Interviewer: The target is an antibiotic biosynthesis monooxygenase from Rhodobacterales, or possibly one domain of it: MTAPVVRKWNATVARADLDDWVATYRGKMLDHVRKVDGFREVVFLAERDTDPCRVTALTTWDDMDAVIRFAGDTPAKAVIPDFMKPFFVAADPEASFHDVLLQEKMQ

The starting binder is a nanobody: EVQLVESGGGVVQPGGSLRLSCAASGFTDDIAVTYWYRQAAGIERELIAYITFRGSIYYVDSVKGRFTISRDNSENTMYLQMNSLRAEDTGLYYCARFVIDDDDDDGGDEFEYHWGQGTLVTVSS

Predicted starting complex, target first:
Amino acid sequence: MTAPVVRKWNATVARADLDDWVATYRGKMLDHVRKVDGFREVVFLAERDTDPCRVTALTTWDDMDAVIRFAGDTPAKAVIPDFMKPFFVAADPEASFHDVLLQEKMQ
Amino acid sequence: EVQLVESGGGVVQPGGSLRLSCAASGFTDDIAVTYWYRQAAGIERELIAYITFRGSIYYVDSVKGRFTISRDNSENTMYLQMNSLRAEDTGLYYCARFVIDDDDDDGGDEFEYHWGQGTLVTVSS
Repeated sequence: MTAPVVRKWNATVARADLDDWVATYRGKMLDHVRKVDGFREVVFLAERDTDPCRVTALTTWDDMDAVIRFAGDTPAKAVIPDFMKPFFVAADPEASFHDVLLQEKMQ
Repeated sequence: EVQLVESGGGVVQPGGSLRLSCAASGFTDDIAVTYWYRQAAGIERELIAYITFRGSIYYVDSVKGRFTISRDNSENTMYLQMNSLRAEDTGLYYCARFVIDDDDDDGGDEFEYHWGQGTLVTVSS
């Protein structure tokens, strides 16, 4: 197994919509993502104390083949389901890919 | 062809009111965020308000309580009601629209930002 890959995608969401954005992803999107072989985790981040909020979605995958199973042949390009589109005030058309250099979880 | 056309700008005294309109045409997509920006001379454009498809509204602190954004989706028109105008509100007011449009051909969505030409607001005694 190669080292995991993180796909980082940025957008902007109204602060008033953050809870609904997360709830919609959990209720409608997460099951689809979980079914992709090689998916490891998802983290949503919102910049503190701003409105509109810069947000980041980080998804962690076994390798780039797993990312391609999720995102298709152009894995950097964003594909946003119709039910998610209403949340975005602005969105990056492309994601970036990152190696994990350090991850330390404290139990 | 997509177009955003602002109207309703003009010269007004401090304390006065104006109502700006932004008429959208040529858009085939219902899911859009619509913005008002303003640009004073020598300064970068400032986001002053937006309304999302979901109806969430934002105002920059300097206009809260004085400006009201609204939308009539049946007429593809957005409005900015500007009350209690001040000299510092002088500038070129732009509407803008952000749309995510499906693109089946290349595997990614199209991220479209559209801008009007602007309408001038001058607050002068």

Both are numbered sequentially, without an antibody scheme. Where do they meet?

Designer: The binder's CDR loops converge on a target strand carrying V89, A90 and A91. CDR2 reaches the target's acidic D17 and D20, while the aspartate-rich CDR3 meets its K77 and K85. Every structure and outcome here is a computed prediction rather than a measurement.

Interviewer: What happens with I31Y and F53H in the binder?

Designer: I31 in CDR1 rests on target K85 and P86, and F53 in CDR2 on that same proline. The mutant is predicted to be tolerated, without displacing the parent sequence. Both replacements keep those contacts and Y31 adds target D82, suggesting a permissive patch.

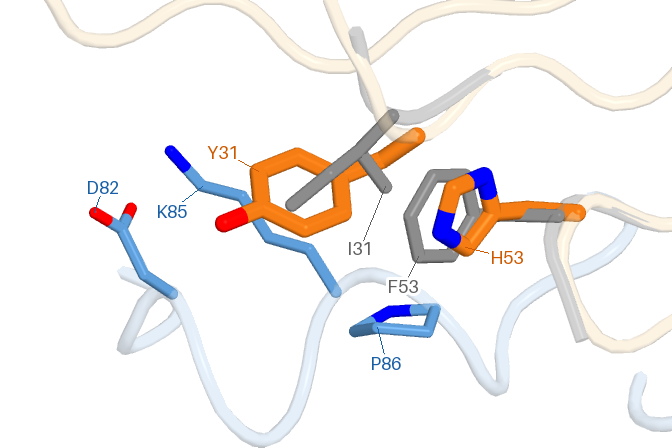
I31Y and F53H, with old side chains gray, new ones orange, and target D82, K85 and P86 blue. Throughout, dashed lines are the polar contacts of just the one model drawn; the description keeps to bonds found in a majority of the models.

Interviewer: And F98I with G108F, in CDR3?

Designer: F98 covers target V89 through A91, while G108 grazes target K77 through V79. This scores far below the parent sequence. No reliable pose emerges, so neither change can be singled out.

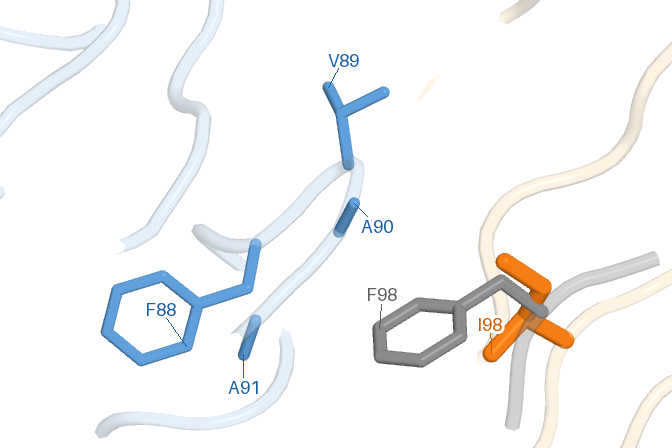
F98I beside target F88 through A91.

Interviewer: What about I31Y with D101Y?

Designer: I31 lies against target K85 and P86, and D101 only brushes that lysine. The pair is predicted to be harmless but is not kept. Y31 holds the same partners and Y101 finds no lasting one, which may explain the indifference.

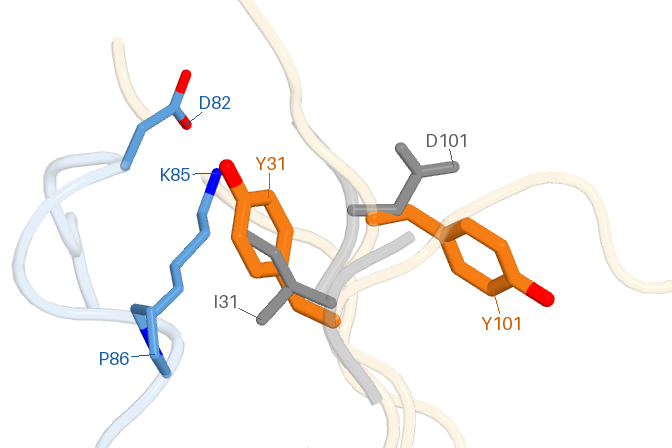
I31Y and D101Y near target D82, K85 and P86.

Interviewer: How about I31W with R54Q?

Designer: I31 touches target K85 and P86. R54 forms salt bridges with target D17 and D20 and leans on P86 and F87. The mutant is predicted to be severely damaging, with no dependable pose. Losing the positive charge is a plausible cause, though the bulky tryptophan could contribute.

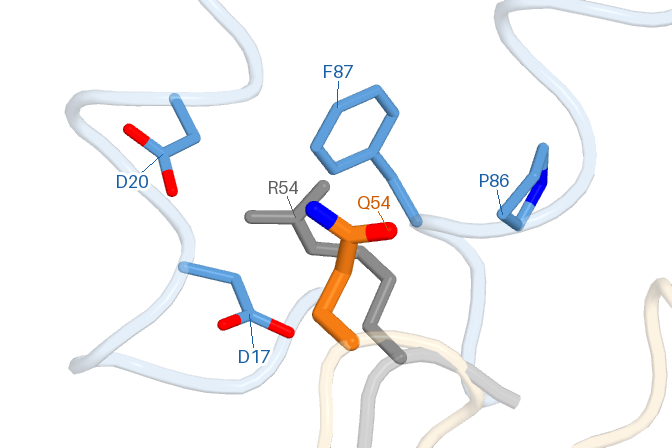
R54Q with target D17, D20, P86 and F87.

Interviewer: F98L with G108Q?

Designer: F98 spans the target strand, and G108 skims the target's K77 loop. This scores below the parent sequence. Q108 hydrogen-bonds to target T74 and K77, but L98 scarcely reaches the strand and other CDR3 contacts disappear. Leucine probably cannot replace the ring's broad face.

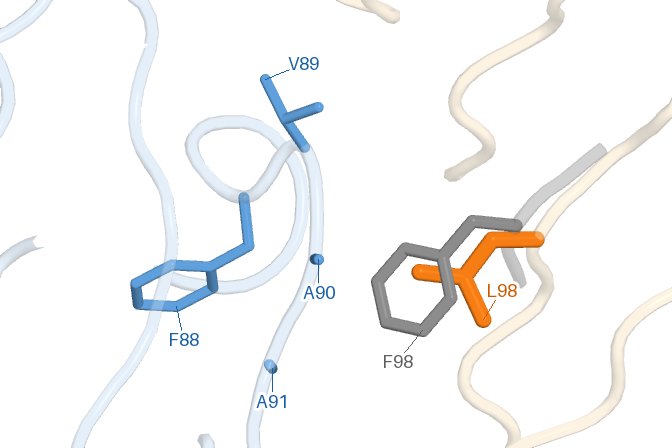
F98L beside target F88 through A91.

Interviewer: What do Y50V and S56K do in CDR2?

Designer: Y50 sits against target A14, P52 and V89, and S56 hydrogen-bonds to target D17. The pair is predicted to be very harmful, leaving the binder's placement uncertain. Valine may leave a gap, and lysine may be too long despite its suitable charge.

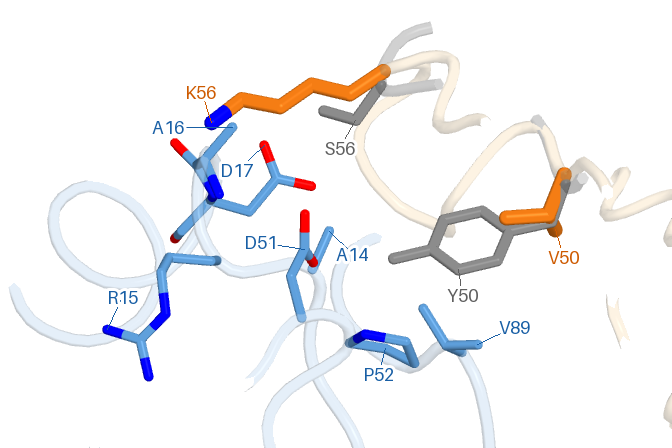
Y50V and S56K laid onto the parent's pose, near target A14, D17, P52 and V89.

Interviewer: And F98Y with G108S?

Designer: Again, the ring covers target V89 through A91 and the glycine makes little contact. The mutant is predicted to be damaging. Y98 gains a hydrogen bond to the backbone of target A91, S108 has no steady partner, and CDR3 loses bonds to target K77 and A78. Accommodating the new side chains may shift the loop.

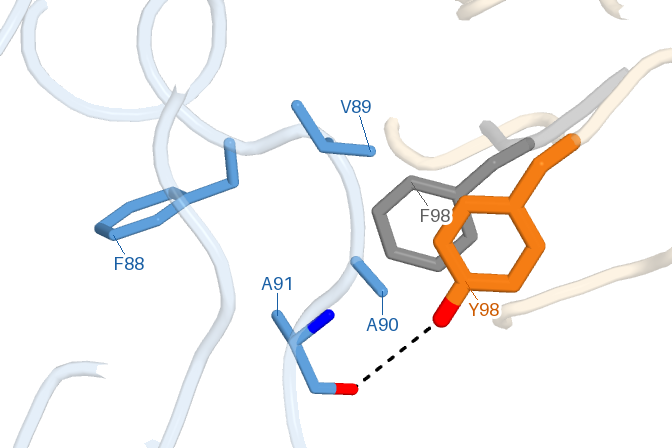
F98Y beside target F88 through A91.

Interviewer: F98P with G107K?

Designer: F98 lies on the target strand, while G107 brushes target T74 and V79. This scores far below the parent sequence and has no convincing pose. Proline removes the ring and constrains the backbone, a likely cost, though lysine could also interfere.

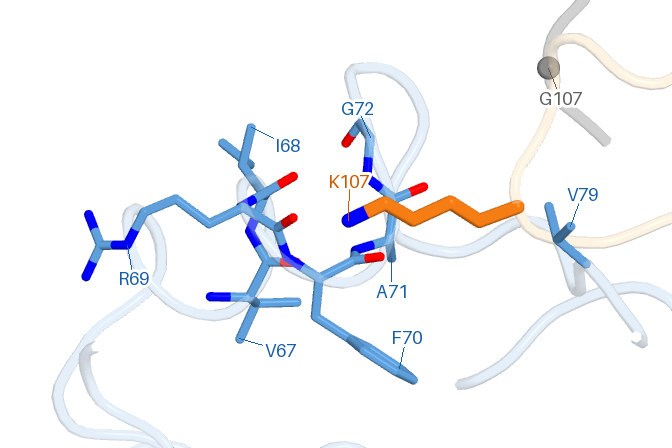
G107K laid onto the parent's pose, near target V67 through G72 and V79.

Interviewer: What about I100L with Y113A?

Designer: I100 contacts target K85 and F88, and Y113 lightly touches target A90 and A91. The pair is predicted to be harmful. L100 keeps only the lysine, A113 has no stable contact, and binder F98 leaves the strand. One or both original residues may help position that ring.

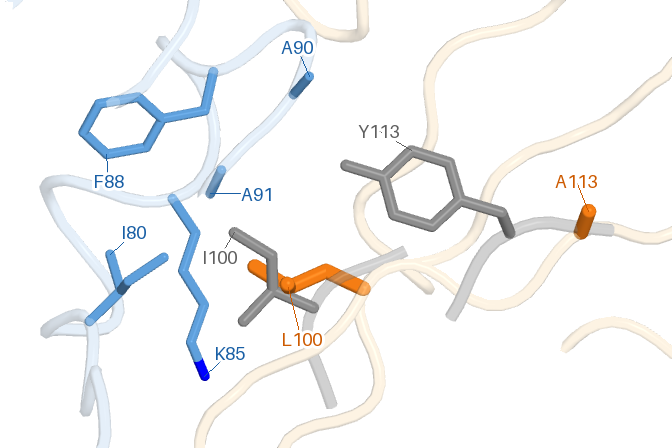
I100L and Y113A with target K85, F88, A90 and A91.

Interviewer: Y58G with D109V?

Designer: Y58 rests on target D51 and P52. D109 hydrogen-bonds to the target backbone at A78 and I80 and touches V79. The mutant is predicted to be advantageous and becomes the parent sequence. G58 hardly reaches the target, V109 packs against target A78 and I80, and binder D103 gains a salt bridge to target K77. Valine may suit that nonpolar patch, but neither change is tested alone.

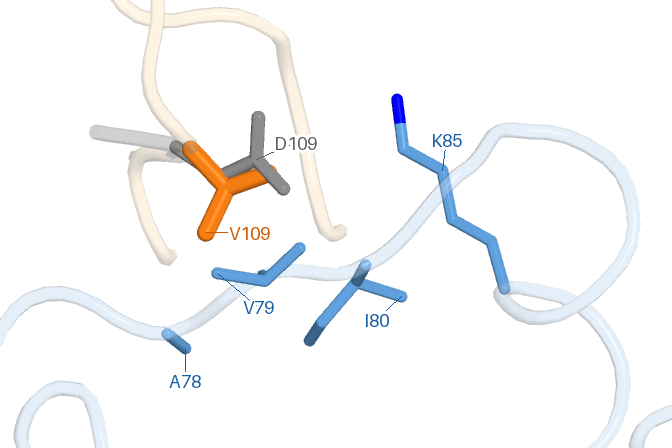
D109V with target A78, V79, I80 and K85.

Interviewer: How do S56Y and Y113M fare?

Designer: S56 bonds to target D17, and Y113 grazes target A91. The mutant scores far below the new parent sequence, without a trustworthy pose. Both larger replacements at 56 accompany steep drops, so space there may be tight, although each has a companion change.

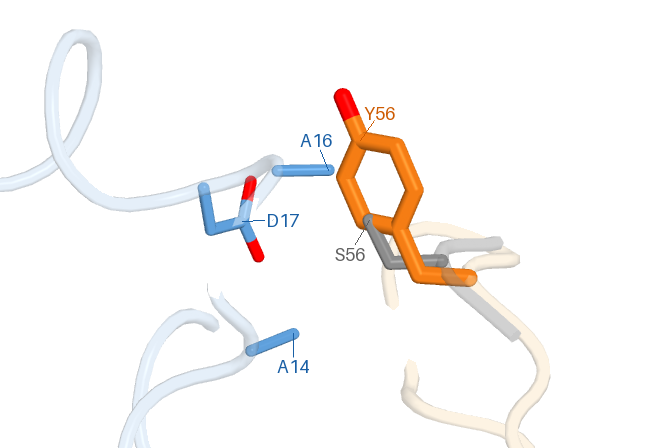
S56Y near target A14, A16 and D17.

Interviewer: V33M with Y50H?

Designer: Both original residues touch target V89. Y50 also contacts target A14 and P52 and now hydrogen-bonds to D51. The pair is predicted to be highly damaging, and no clear pose results. Methionine might crowd the strand, or histidine might cover too little.

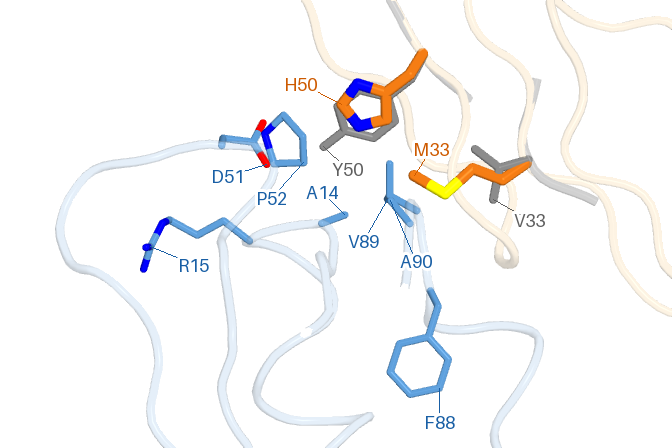
Y50H and V33M laid onto the parent's pose, near target A14, D51, P52 and V89.

Interviewer: And D101Y with D106T?

Designer: D101 skims target K85, and D106 forms a salt bridge with target K77. This scores level with the parent sequence, which stays. Y101 has no steady partner and T106 still touches K77. Binder E110 now pairs with that lysine, perhaps compensating.

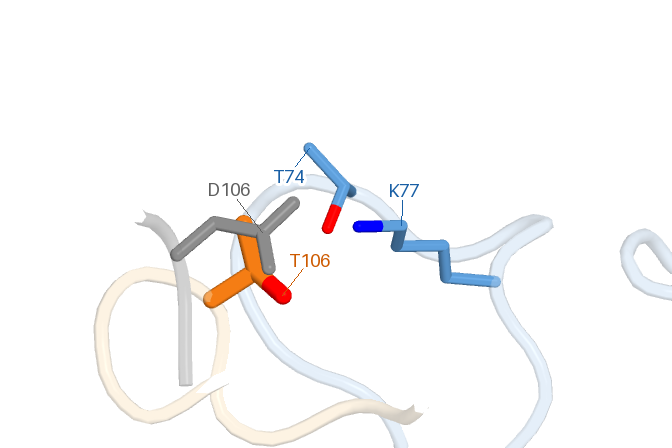
D106T beside target T74 and K77.

Interviewer: I100D with F111R?

Designer: I100 nestles against target I80, K85 and F88, and F111 against target I80 and A91 through P93. The mutant is predicted to be very harmful and cannot be placed reliably. Burying charges against this largely nonpolar surface is probably costly.

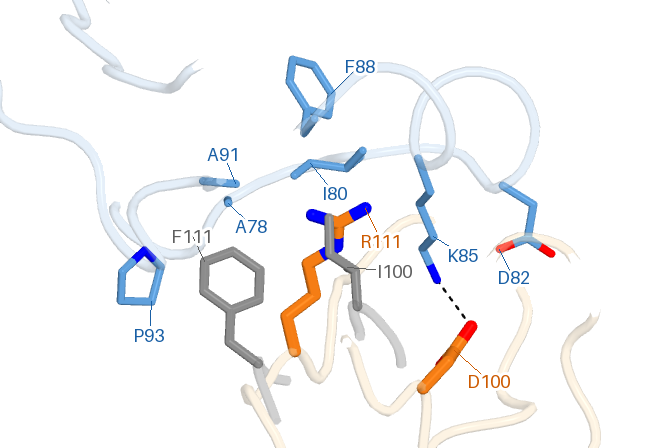
F111R and I100D with target I80, K85, F88, A91 and P93.

Interviewer: What about Y35V with D106Q?

Designer: Y35 packs against target V89 and hydrogen-bonds to its backbone, while D106 pairs with target K77. This scores below the parent sequence. Q106 retains a hydrogen bond to the lysine, but V35 loses steady contact. Since removing the charge at 106 is tolerated in another mutant, the missing tyrosine is the likelier cause.

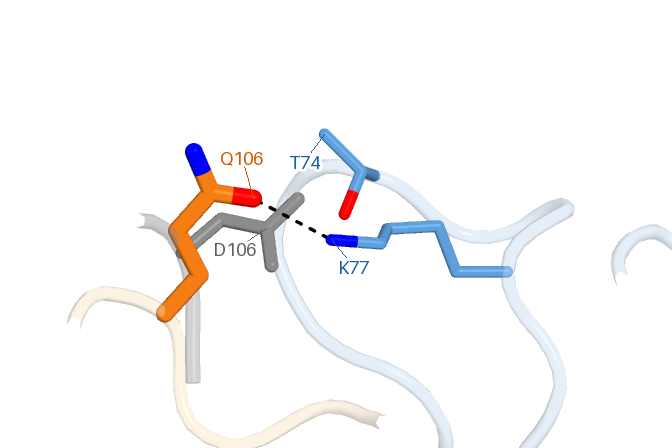
D106Q beside target T74 and K77.

Interviewer: D101Q with V109W?

Designer: D101 brushes target K85, and V109 sits on target A78 and I80. The mutant scores far below the parent sequence. Q101 remains marginal, while W109 spreads over target A78 through P81 and K85 and hydrogen-bonds to the backbone. Binder D103 loses its salt bridge, but the contacts do not explain so large a drop.

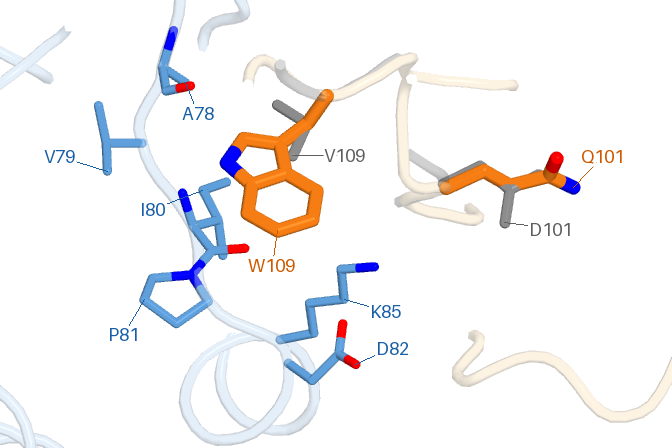
V109W and D101Q with target A78 through D82 and K85.

Interviewer: V33A with T52S?

Designer: V33 contacts target V89, and T52 grazes target D17 and V89. The pair is predicted to be helpful and is carried into the parent sequence. A33 still touches the valine, S52 hydrogen-bonds to the aspartate, and binder F98 extends to target F88 and A91. The smaller side chains may together let the binder settle closer.

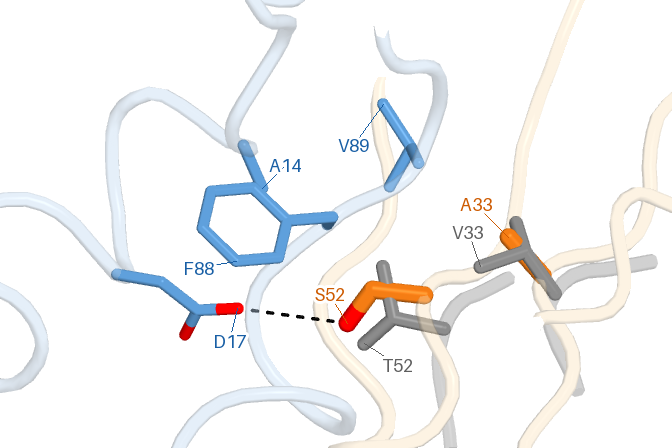
V33A and T52S with target A14, D17, F88 and V89.

Interviewer: I31Y with G108D?

Designer: I31 rests on target K85 and P86, and G108 just reaches target A78. The mutant is predicted to be tolerated, and the parent sequence stands. Y31 keeps its partners, while D108 takes over binder D106's salt bridge to target K77, apparently an even trade.

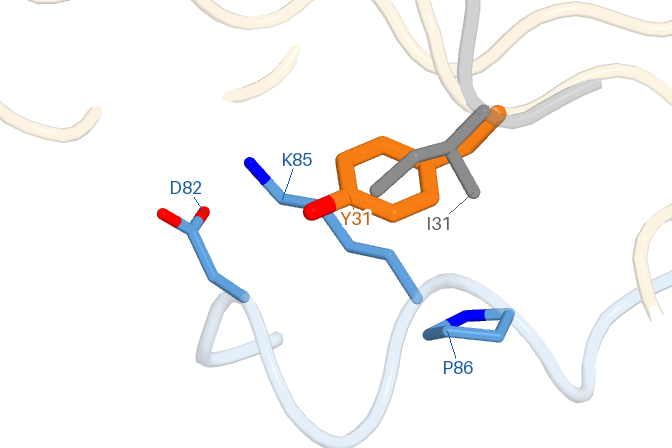
I31Y near target D82, K85 and P86.

Interviewer: Which design comes out best overall?

Designer: The one carrying V33A, T52S, Y58G and D109V, which scores far above the start and has a confidently predicted interface: EVQLVESGGGVVQPGGSLRLSCAASGFTDDIAATYWYRQAAGIERELIAYISFRGSIGYVDSVKGRFTISRDNSENTMYLQMNSLRAEDTGLYYCARFVIDDDDDDGGVEFEYHWGQGTLVTVSS

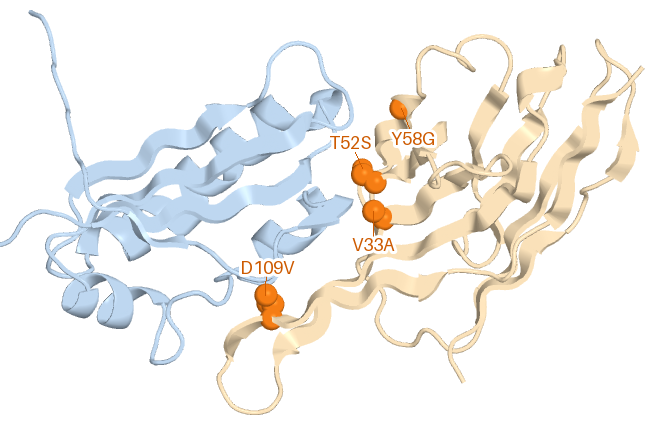
The final complex, with the target pale blue, the binder pale orange and the changed side chains as orange spheres.

Interviewer: So what does this target want from a binder?

Designer: The predictions favor aromatic cover around the target's V89 strand from binder Y35, Y50, F98 and F111, supported by nonpolar I100. They favor small residues at binder positions 33, 52 and 56, with the serines bonding to target D17, and valine at 109 alongside glycine at 58. Charges are best matched, with binder R54 facing target D17 and D20 and CDR3 acids facing target K77 and K85, though which acid meets K77 seems flexible. Binder positions 31 and 101 accept tyrosine without gain.

They disfavor replacing the central aromatics or R54, putting charges at 100 and 111, and adding bulk at 33, 56 or 109, even when that brings extra contacts. Because the changes all come in pairs, each single-position preference remains an inference.